# A nanobody against a cupin type-2 domain-containing protein

Our target was a cupin type-2 domain-containing protein.

Target sequence: MIVRRVAEVQEEEITEEGAKGVKKRVLLGPEEGVPNFVMRYFTVSPGGVTPLHSHPWEHEIYILEGKGEVFCGGEREGVEEGAAVFIPPDVLHQIRNTGKSSLQLLCLIPLR

Starting nanobody, numbered sequentially along the chain: QVQLQESGGGLVQAGGSLRLSCAASGTTFSIYTMGWYRQAPGKEREFVAAIGSKGDTEYADSVKGRFTISRDNAKNTVYLQMNSLKPEDTAVYYCAVEEYRDYDYGDDYYWGQGTQVTVSS

Predicted complex (target, then binder):
């Protein structure tokens, strides 16, 4: 059994083009020996955005705190604390912080 | 090695049209997102348009309804049709592709050299 607390996990700034104000923590990933999916924790500052991209794997996302907007496949949806979001593989997507405080979320992606 | 080559830029009068092309080599572009960005003098590079592997598109608000991104996967080419051009569209336009390396740690971006678009009033 492995237990990791968010404050103990190394934070990385996302510097990919198109991203602004995004930091990531890999809570449980390959270094912990996870076999099927990676659990990541993201913080997005007010006015921040994740990269606008698509890839051959999905996201499953849970909003822990704050308010945002999810762009996915030409659709836009407002999200807030307690929202669960499924982003299919190969669909153009981006998440924007639309609130005045930090947007915090968990993001699961498969190991492939 | 991923390589991107833009073409189709030039000088055009306001209200005119241009079609930019970006030829790509060195990877399988049909599975990646392709995009157009632009940079005006003294400004940061900004997003213009993107097209996903399934043909879904997104545009900057400033170009919606005027610009159309498309792709021809058989030719490894992405296009930007620019209509109703305004002086504010004057910039160097860059093609980009995002190539995935590892879903844990992010992606590589590859950029073309850019093509100048100048819109005169």
């Amino acid at each position: 059994m492995i237990v990791r607390r968010v404050a103990e996990v190394q934070e990385e700034e996302i510097t990919e083009e198109g991203a602004k104000g995004v930091k990531k923590r890999v809570l449980l990933g390959p270094e912990e020996g996870v076999p099927n999916f990676v659990m990541r924790y993201f913080t997005v500052s007010p006015g921040g955005v994740t990269p606008l991209h698509s890839h051959p794997w999905e996201h499953e996302i849970y909003i822990l705190e704050g308010k945002g907007e999810v762009f996915c496949g030409g659709e836009r949806e407002g999200v807030e604390e307690g929202a669960a979001v499924f982003i299919p593989p190969d669909v153009l997507h981006q998440i924007r912080n639309t609130g005045k405080s930090s947007l915090q979320l968990l993001c699961l992606i498969p190991l492939r | 090695q991923v390589q991107l080559q833009e073409s189709g830029g030039g000088l055009v009068q306001a209200g005119g049209s241009l079609r930019l092309s970006c030829a790509a080599s060195g990877t399988t572009f049909s599975i990646y997102t392709m995009g157009w960005y632009r940079q005006a003098p003294g400004k940061e590079r900004e997003f213009v348009a993107a097209i996903g592997s399934k043909g879904d598109t997104e545009y900057a608000d400033s170009v919606k309804g005027r610009f159309t991104i498309s792709r021809d996967n058989a030719k490894n080419t992405v296009y930007l049709q620019m209509n109703s051009l305004k002086p504010e569209d004057t910039a160097v336009y860059y093609c980009a592709v995002e190539e995935y390396r590892d879903y844990d740690y992010g992606d590589d971006y590859y950029w073309g050299q850019g093509t100048q678009v100048t819109v005169s009033s």

The structures and outcomes that follow all came from computer modelling, and none was measured in the laboratory.

## The CDR loops

Let's begin with Y100H and D107E, both in the binder's CDR3. The starting design had no reliable placement on the target, so neither old residue had known partners. Following these substitutions, the target was predicted to be bound worse than by the start. The placement stayed uncertain, leaving no contacts to explain why.

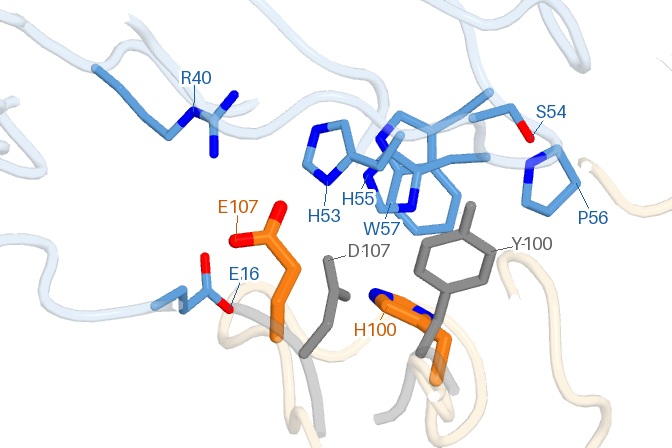
Y100H and D107E near the target's Glu16, Arg40 and His53 to Trp57, with old side chains in gray, new ones in orange and target residues in blue. Here and below, any dashes link polar atoms that lie close in one sampled model; the text counts only contacts that most of the models share.

The next variant paired T33V in CDR1 with Y103F in CDR3, each removing a hydroxyl from a residue with no established contacts. The predicted effect on binding was detrimental. Again the model offered no trustworthy complex to interpret.

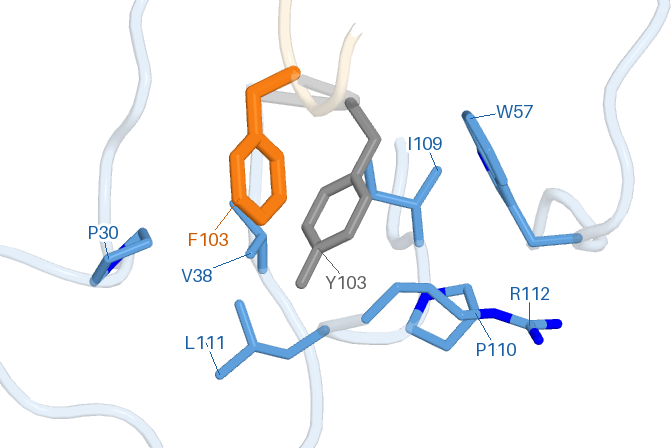
Y103F with the target's Val38, Trp57 and Ile109 to Arg112.

Then came T33S with S53F, shrinking a CDR1 side chain and adding a ring in CDR2, both at positions with unknown partners. Relative to the start, this made the nanobody a poorer predicted binder, still without a settled position.

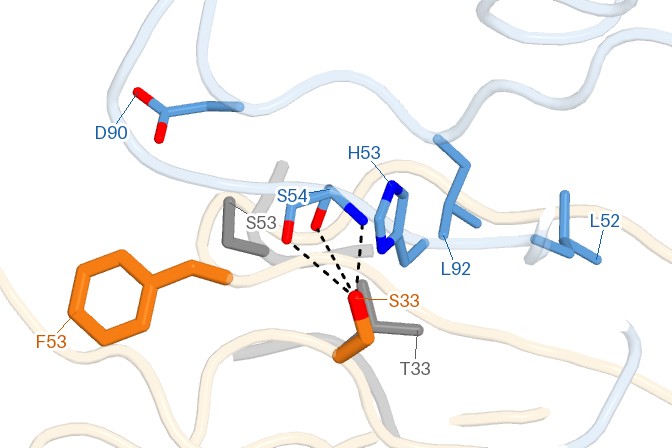
T33S and S53F with the target's Leu52, His53, Ser54, Asp90 and Leu92.

K54W replaced a CDR2 lysine, also without known contacts, with a bulky aromatic. The model expected the target to be bound less well afterwards, and could not say with confidence where the tryptophan sat.

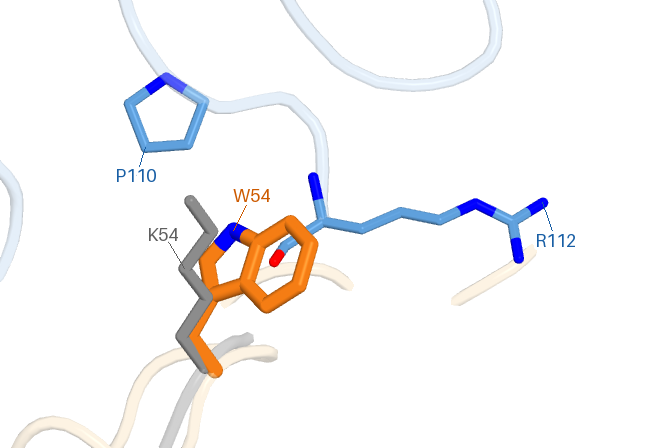
K54W near the target's Pro110 and Arg112, with the old binder laid onto the new pose.

D56V took a negative charge out of CDR2, where the aspartate's surroundings were equally uncertain. Its computed effect on binding was unfavorable, and no dependable interface emerged. We still had the starting design in hand.

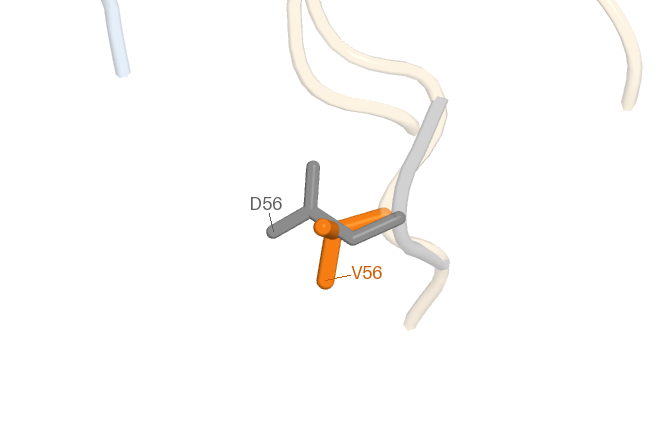
D56V with the old binder laid onto the new pose and no target residue close enough to draw.

E98Q turned a CDR3 glutamate with no assigned partner into its neutral amide. Relative to the start, this made the nanobody a far better predicted binder. We now had a credible complex, in which Gln98 hydrogen-bonded to the backbone of the target's Leu52. An amide can donate a hydrogen bond where a carboxylate cannot, but shedding a negative charge near the target's Glu16 may have mattered as much or more. This became the best design so far.

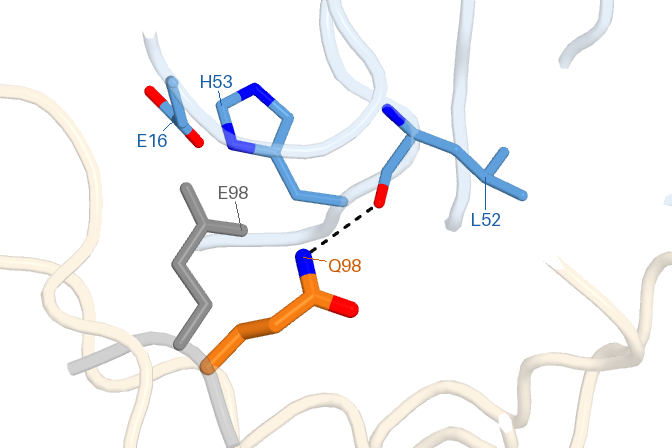
E98Q with the target's Glu16, Leu52 and His53.

## The target's loop from Leu52 to Trp57

On that background came K54I and Y100W. The binder's Lys54 had rested against the target's Asp90, while Tyr100 lay across His55, Pro56 and Trp57. Following the pair, the target was predicted to be bound better than by the best design so far. Ile54 kept Asp90 and also reached Val91, and Trp100 covered the same residues as the tyrosine. A branched hydrocarbon suits a valine neighbor, and a broader ring plausibly fitted the proline and aromatic surface more fully. We can't divide the credit, and both were carried forward.

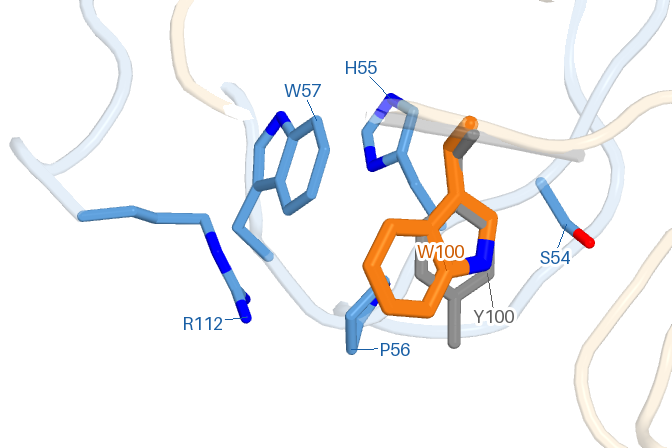
Y100W with the target's Ser54, His55, Pro56, Trp57 and Arg112.

Next were Q98M and Y109H in CDR3. Gln98 had its bond to the target's Leu52 backbone, and Tyr109 lay against Glu16 and Glu17, hydrogen-bonding to Glu16 and to the backbone of Glu17. The predicted effect on binding was detrimental. Met98 only grazed Leu52, and His109 stayed against both glutamates without the hydrogen bonds. The loss of polar contacts may have contributed, although this variant could not tell us which position was responsible. Neither substitution was kept.

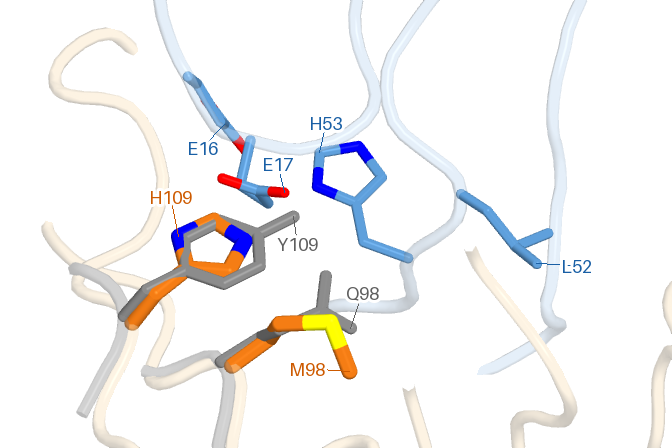
Y109H and Q98M with the target's Glu16, Glu17, Leu52 and His53.

## The flanks near Arg76 and Arg112

Now consider E58G in CDR2 with D102E in CDR3. The binder's Glu58 had leaned on the target's Leu52 and Phe71 and formed a salt bridge with Arg76, whereas Asp102 only brushed Arg112. Relative to the best design so far, the pair made the nanobody a better predicted binder.

Gly58 retained just light contact with Leu52, Phe71 and Leu92, but Glu102 lay along Arg112 and formed a salt bridge. The interface shifted too. The binder's Ala50 met Leu52 and its Tyr105 met Trp57 and Ile109, while its Tyr103 left Pro30 and Val38 and its Asp104 lost a backbone hydrogen bond to Lys24. Perhaps the longer acid reached the arginine more easily, and glycine let the binder settle against a greasy patch. Both substitutions stayed in the design, their separate effects unknown.

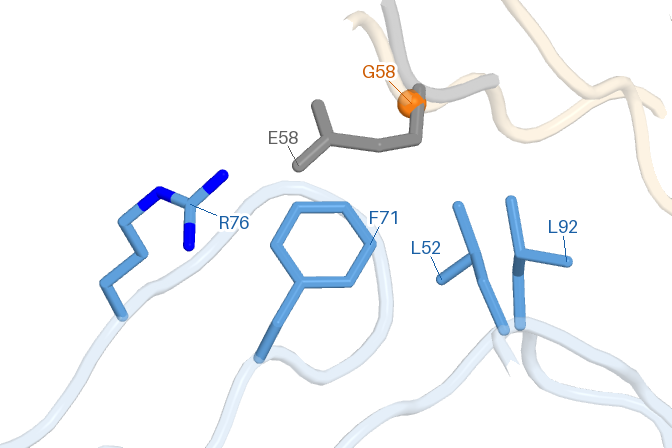
E58G with the target's Leu52, Phe71, Arg76 and Leu92.

The following variant combined Q98I and R101Y in CDR3. Gln98 still bonded to the target's Leu52 backbone, and Arg101 sat at the fringe of Trp57. With these substitutions, the target was expected to be bound far worse. Ile98 skimmed Leu52 and His53, and Tyr101 made no more of Trp57 than the arginine had. Meanwhile the binder's Tyr105 lost its side-on contact and hydrogen bond with Arg112, suggesting that the CDR3 loop had been disturbed. The pair was dropped.

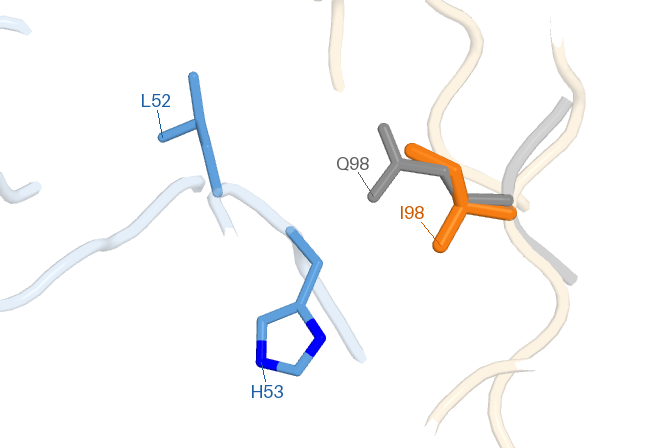
Q98I with the target's Leu52 and His53.

## Beside the target's Glu16 and Glu17

Y109F removed the hydroxyl from the binder's Tyr109, which in the best design so far simply rested against the target's Glu17. The computed effect on binding was about neutral. Phe109 made the same contact, so the ring apparently did the work in this arrangement. With nothing gained, the tyrosine remained.

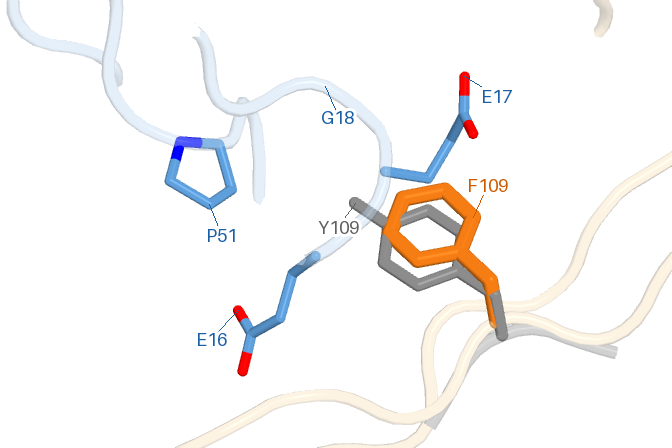
Y109F with the target's Glu16, Glu17, Gly18 and Pro51.

D56V then returned, this time with D107Y. The binder's Asp56 had nestled against the target's Leu92 and hydrogen-bonded to its backbone. Asp107 had contacted and hydrogen-bonded to His53, and made a backbone hydrogen bond to Glu16 despite their like charges. The pair made the nanobody a far poorer predicted binder.

Val56 touched Phe71, Gly73 and Leu92, but could not supply the hydrogen bond. Tyr107 lay against Glu16 and His53, keeping the bond to His53 and losing the one to Glu16. Extra surface contact and relief from charge repulsion seemingly failed to repay those bonds, and both aspartates stayed.

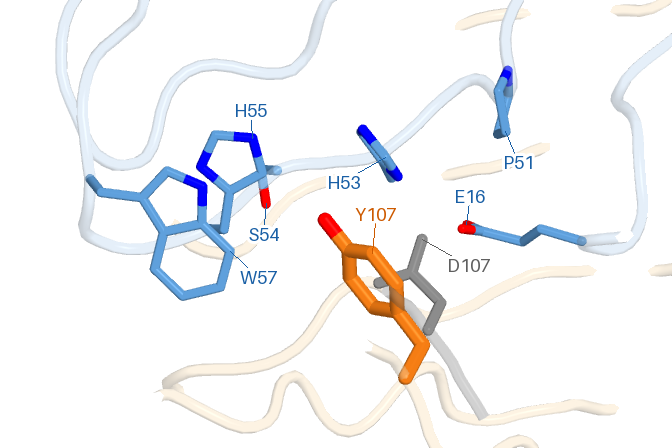
D107Y with the target's Glu16, Pro51, His53, Ser54, His55 and Trp57.

G106I put a branched side chain on a CDR3 glycine that just grazed the target's Glu16. Following it, the target was predicted to be bound worse. Ile106 gained no real hold on Glu16, and although the binder's Tyr109 now reached that residue, Tyr105 stopped resting against Arg112. Glycine allows backbone angles that isoleucine resists, so the loop may have needed that freedom. The glycine was retained.

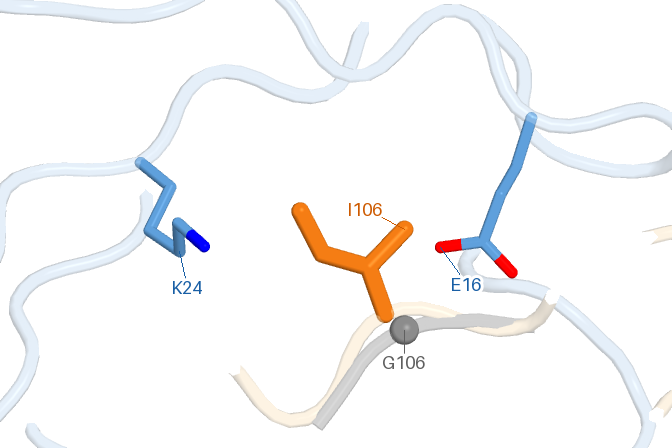
G106I with the target's Glu16 and Lys24.

Y109K exchanged the binder's ring against the target's Glu17 for a positive charge. Its modelled effect on binding was detrimental. Lys109 hydrogen-bonded to the Glu17 backbone but formed no salt bridge. Elsewhere, the binder's Gln98 lost its bond to Leu52, and Asp107 no longer pressed against His53. Since phenylalanine had been tolerated, a six-membered ring probably supported this corner in a way a flexible chain could not. Tyr109 stayed.

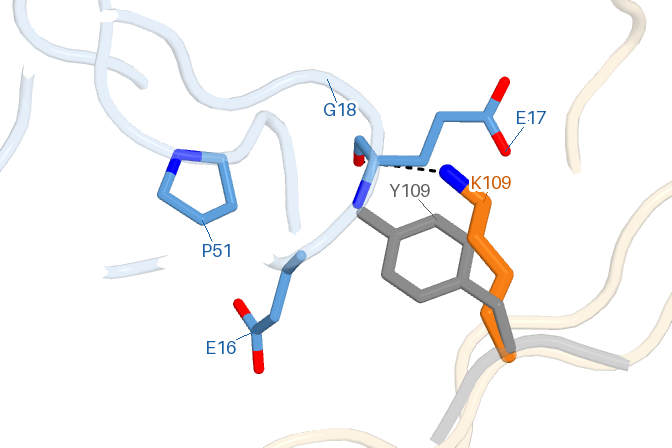
Y109K with the target's Glu16, Glu17, Gly18 and Pro51.

## Around the target's His53 and Ser54

We turn to Y59S in CDR2 with D107G in CDR3. The binder's Tyr59 had only a glancing contact with the target's Arg76, while Asp107 engaged His53 and Glu16. Relative to the best design so far, this made a poorer predicted binder, and it was set aside.

Ser59 had no lasting partner, and Gly107 merely brushed Glu16. The binder's Tyr103 picked up Leu111 and its Tyr109 picked up Glu16, but the Glu102 salt bridge disappeared, as did the contacts of Ala50 with Leu52 and Tyr105 with Trp57. Losing the grip on His53 could have loosened the whole loop, though a role for Y59S can't be excluded.

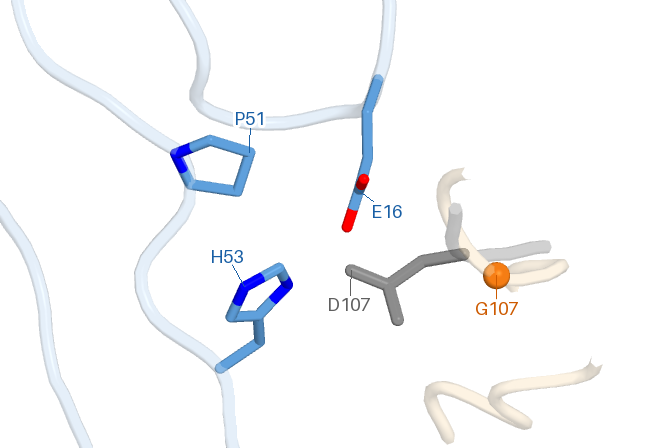
D107G with the target's Glu16, Pro51 and His53.

Q98I was then tried alone, replacing the glutamine bonded to the target's Leu52 backbone. Afterwards, the target was predicted to be bound about as well as before. Ile98 made only faint contact with His53, so the hydrogen bond looked dispensable in this design, and the early gain from E98Q may have come mostly from removing charge. It also pointed to R101Y, alone or in combination, as the source of the earlier large drop. Gln98 was kept.

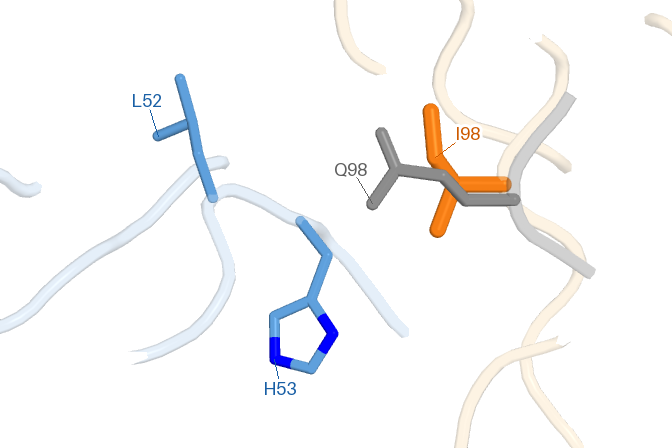
Q98I as a single substitution, with the target's Leu52 and His53.

T33N in CDR1 came together with D56I in CDR2. The binder's Thr33 had hydrogen-bonded to both the side chain and backbone of the target's Ser54, and Asp56 to the Leu92 backbone. The predicted effect on binding was strongly detrimental. The model could no longer place the nanobody reliably, so there were no new contacts to inspect. Disturbing both polar anchors at once was a plausible cause, and the variant was discarded.

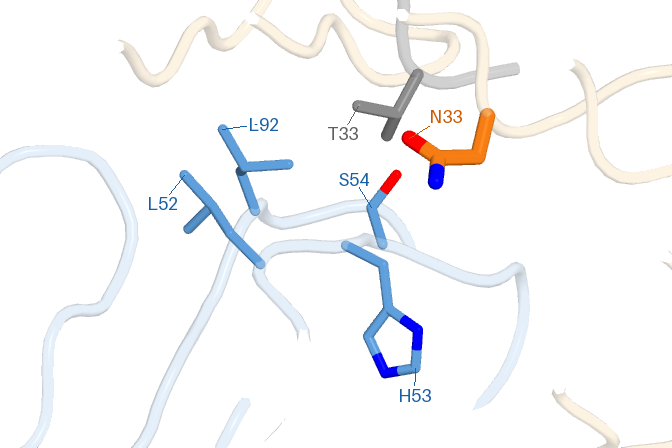
T33N with the target's Leu52, His53, Ser54 and Leu92.

## The interface as a whole

The best design overall carried K54I, E58G, E98Q, Y100W and D102E. It was predicted to bind far better than the start, with a confidently modelled interface.

Final sequence: QVQLQESGGGLVQAGGSLRLSCAASGTTFSIYTMGWYRQAPGKEREFVAAIGSIGDTGYADSVKGRFTISRDNAKNTVYLQMNSLKPEDTAVYYCAVQEWREYDYGDDYYWGQGTQVTVSS

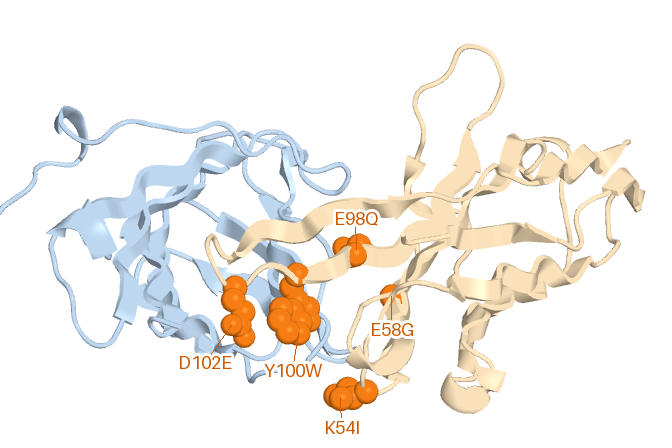
The final complex, with the target in pale blue, the binder in pale orange and side chains that differ from the start as orange spheres.

So what did this target want? The predictions favored an uncharged residue at binder position 98, where glutamine and isoleucine did about equally well. They favored aromatics along CDR3: Trp100 over the target's His55 to Trp57, Tyr105 against Trp57, Ile109 and Arg112, and tyrosine or phenylalanine at 109 against Glu17, which the binder's Trp111 also touched. The favored design covered the target's Leu52 with Phe47 and Ala50, left room with Gly58, set Ile54 beside Val91, and reached Arg112 with Glu102.

The predictions also favored keeping the binder's short polar anchors: Thr33 for the target's Ser54, Asp56 for the Leu92 backbone, and Asp107 for His53. That evidence came mostly from paired substitutions, so it was less firm for any one position. They argued against a negative charge at 98, a bulky branched residue in place of Gly106, lysine in place of the ring at 109, and probably tyrosine at 101.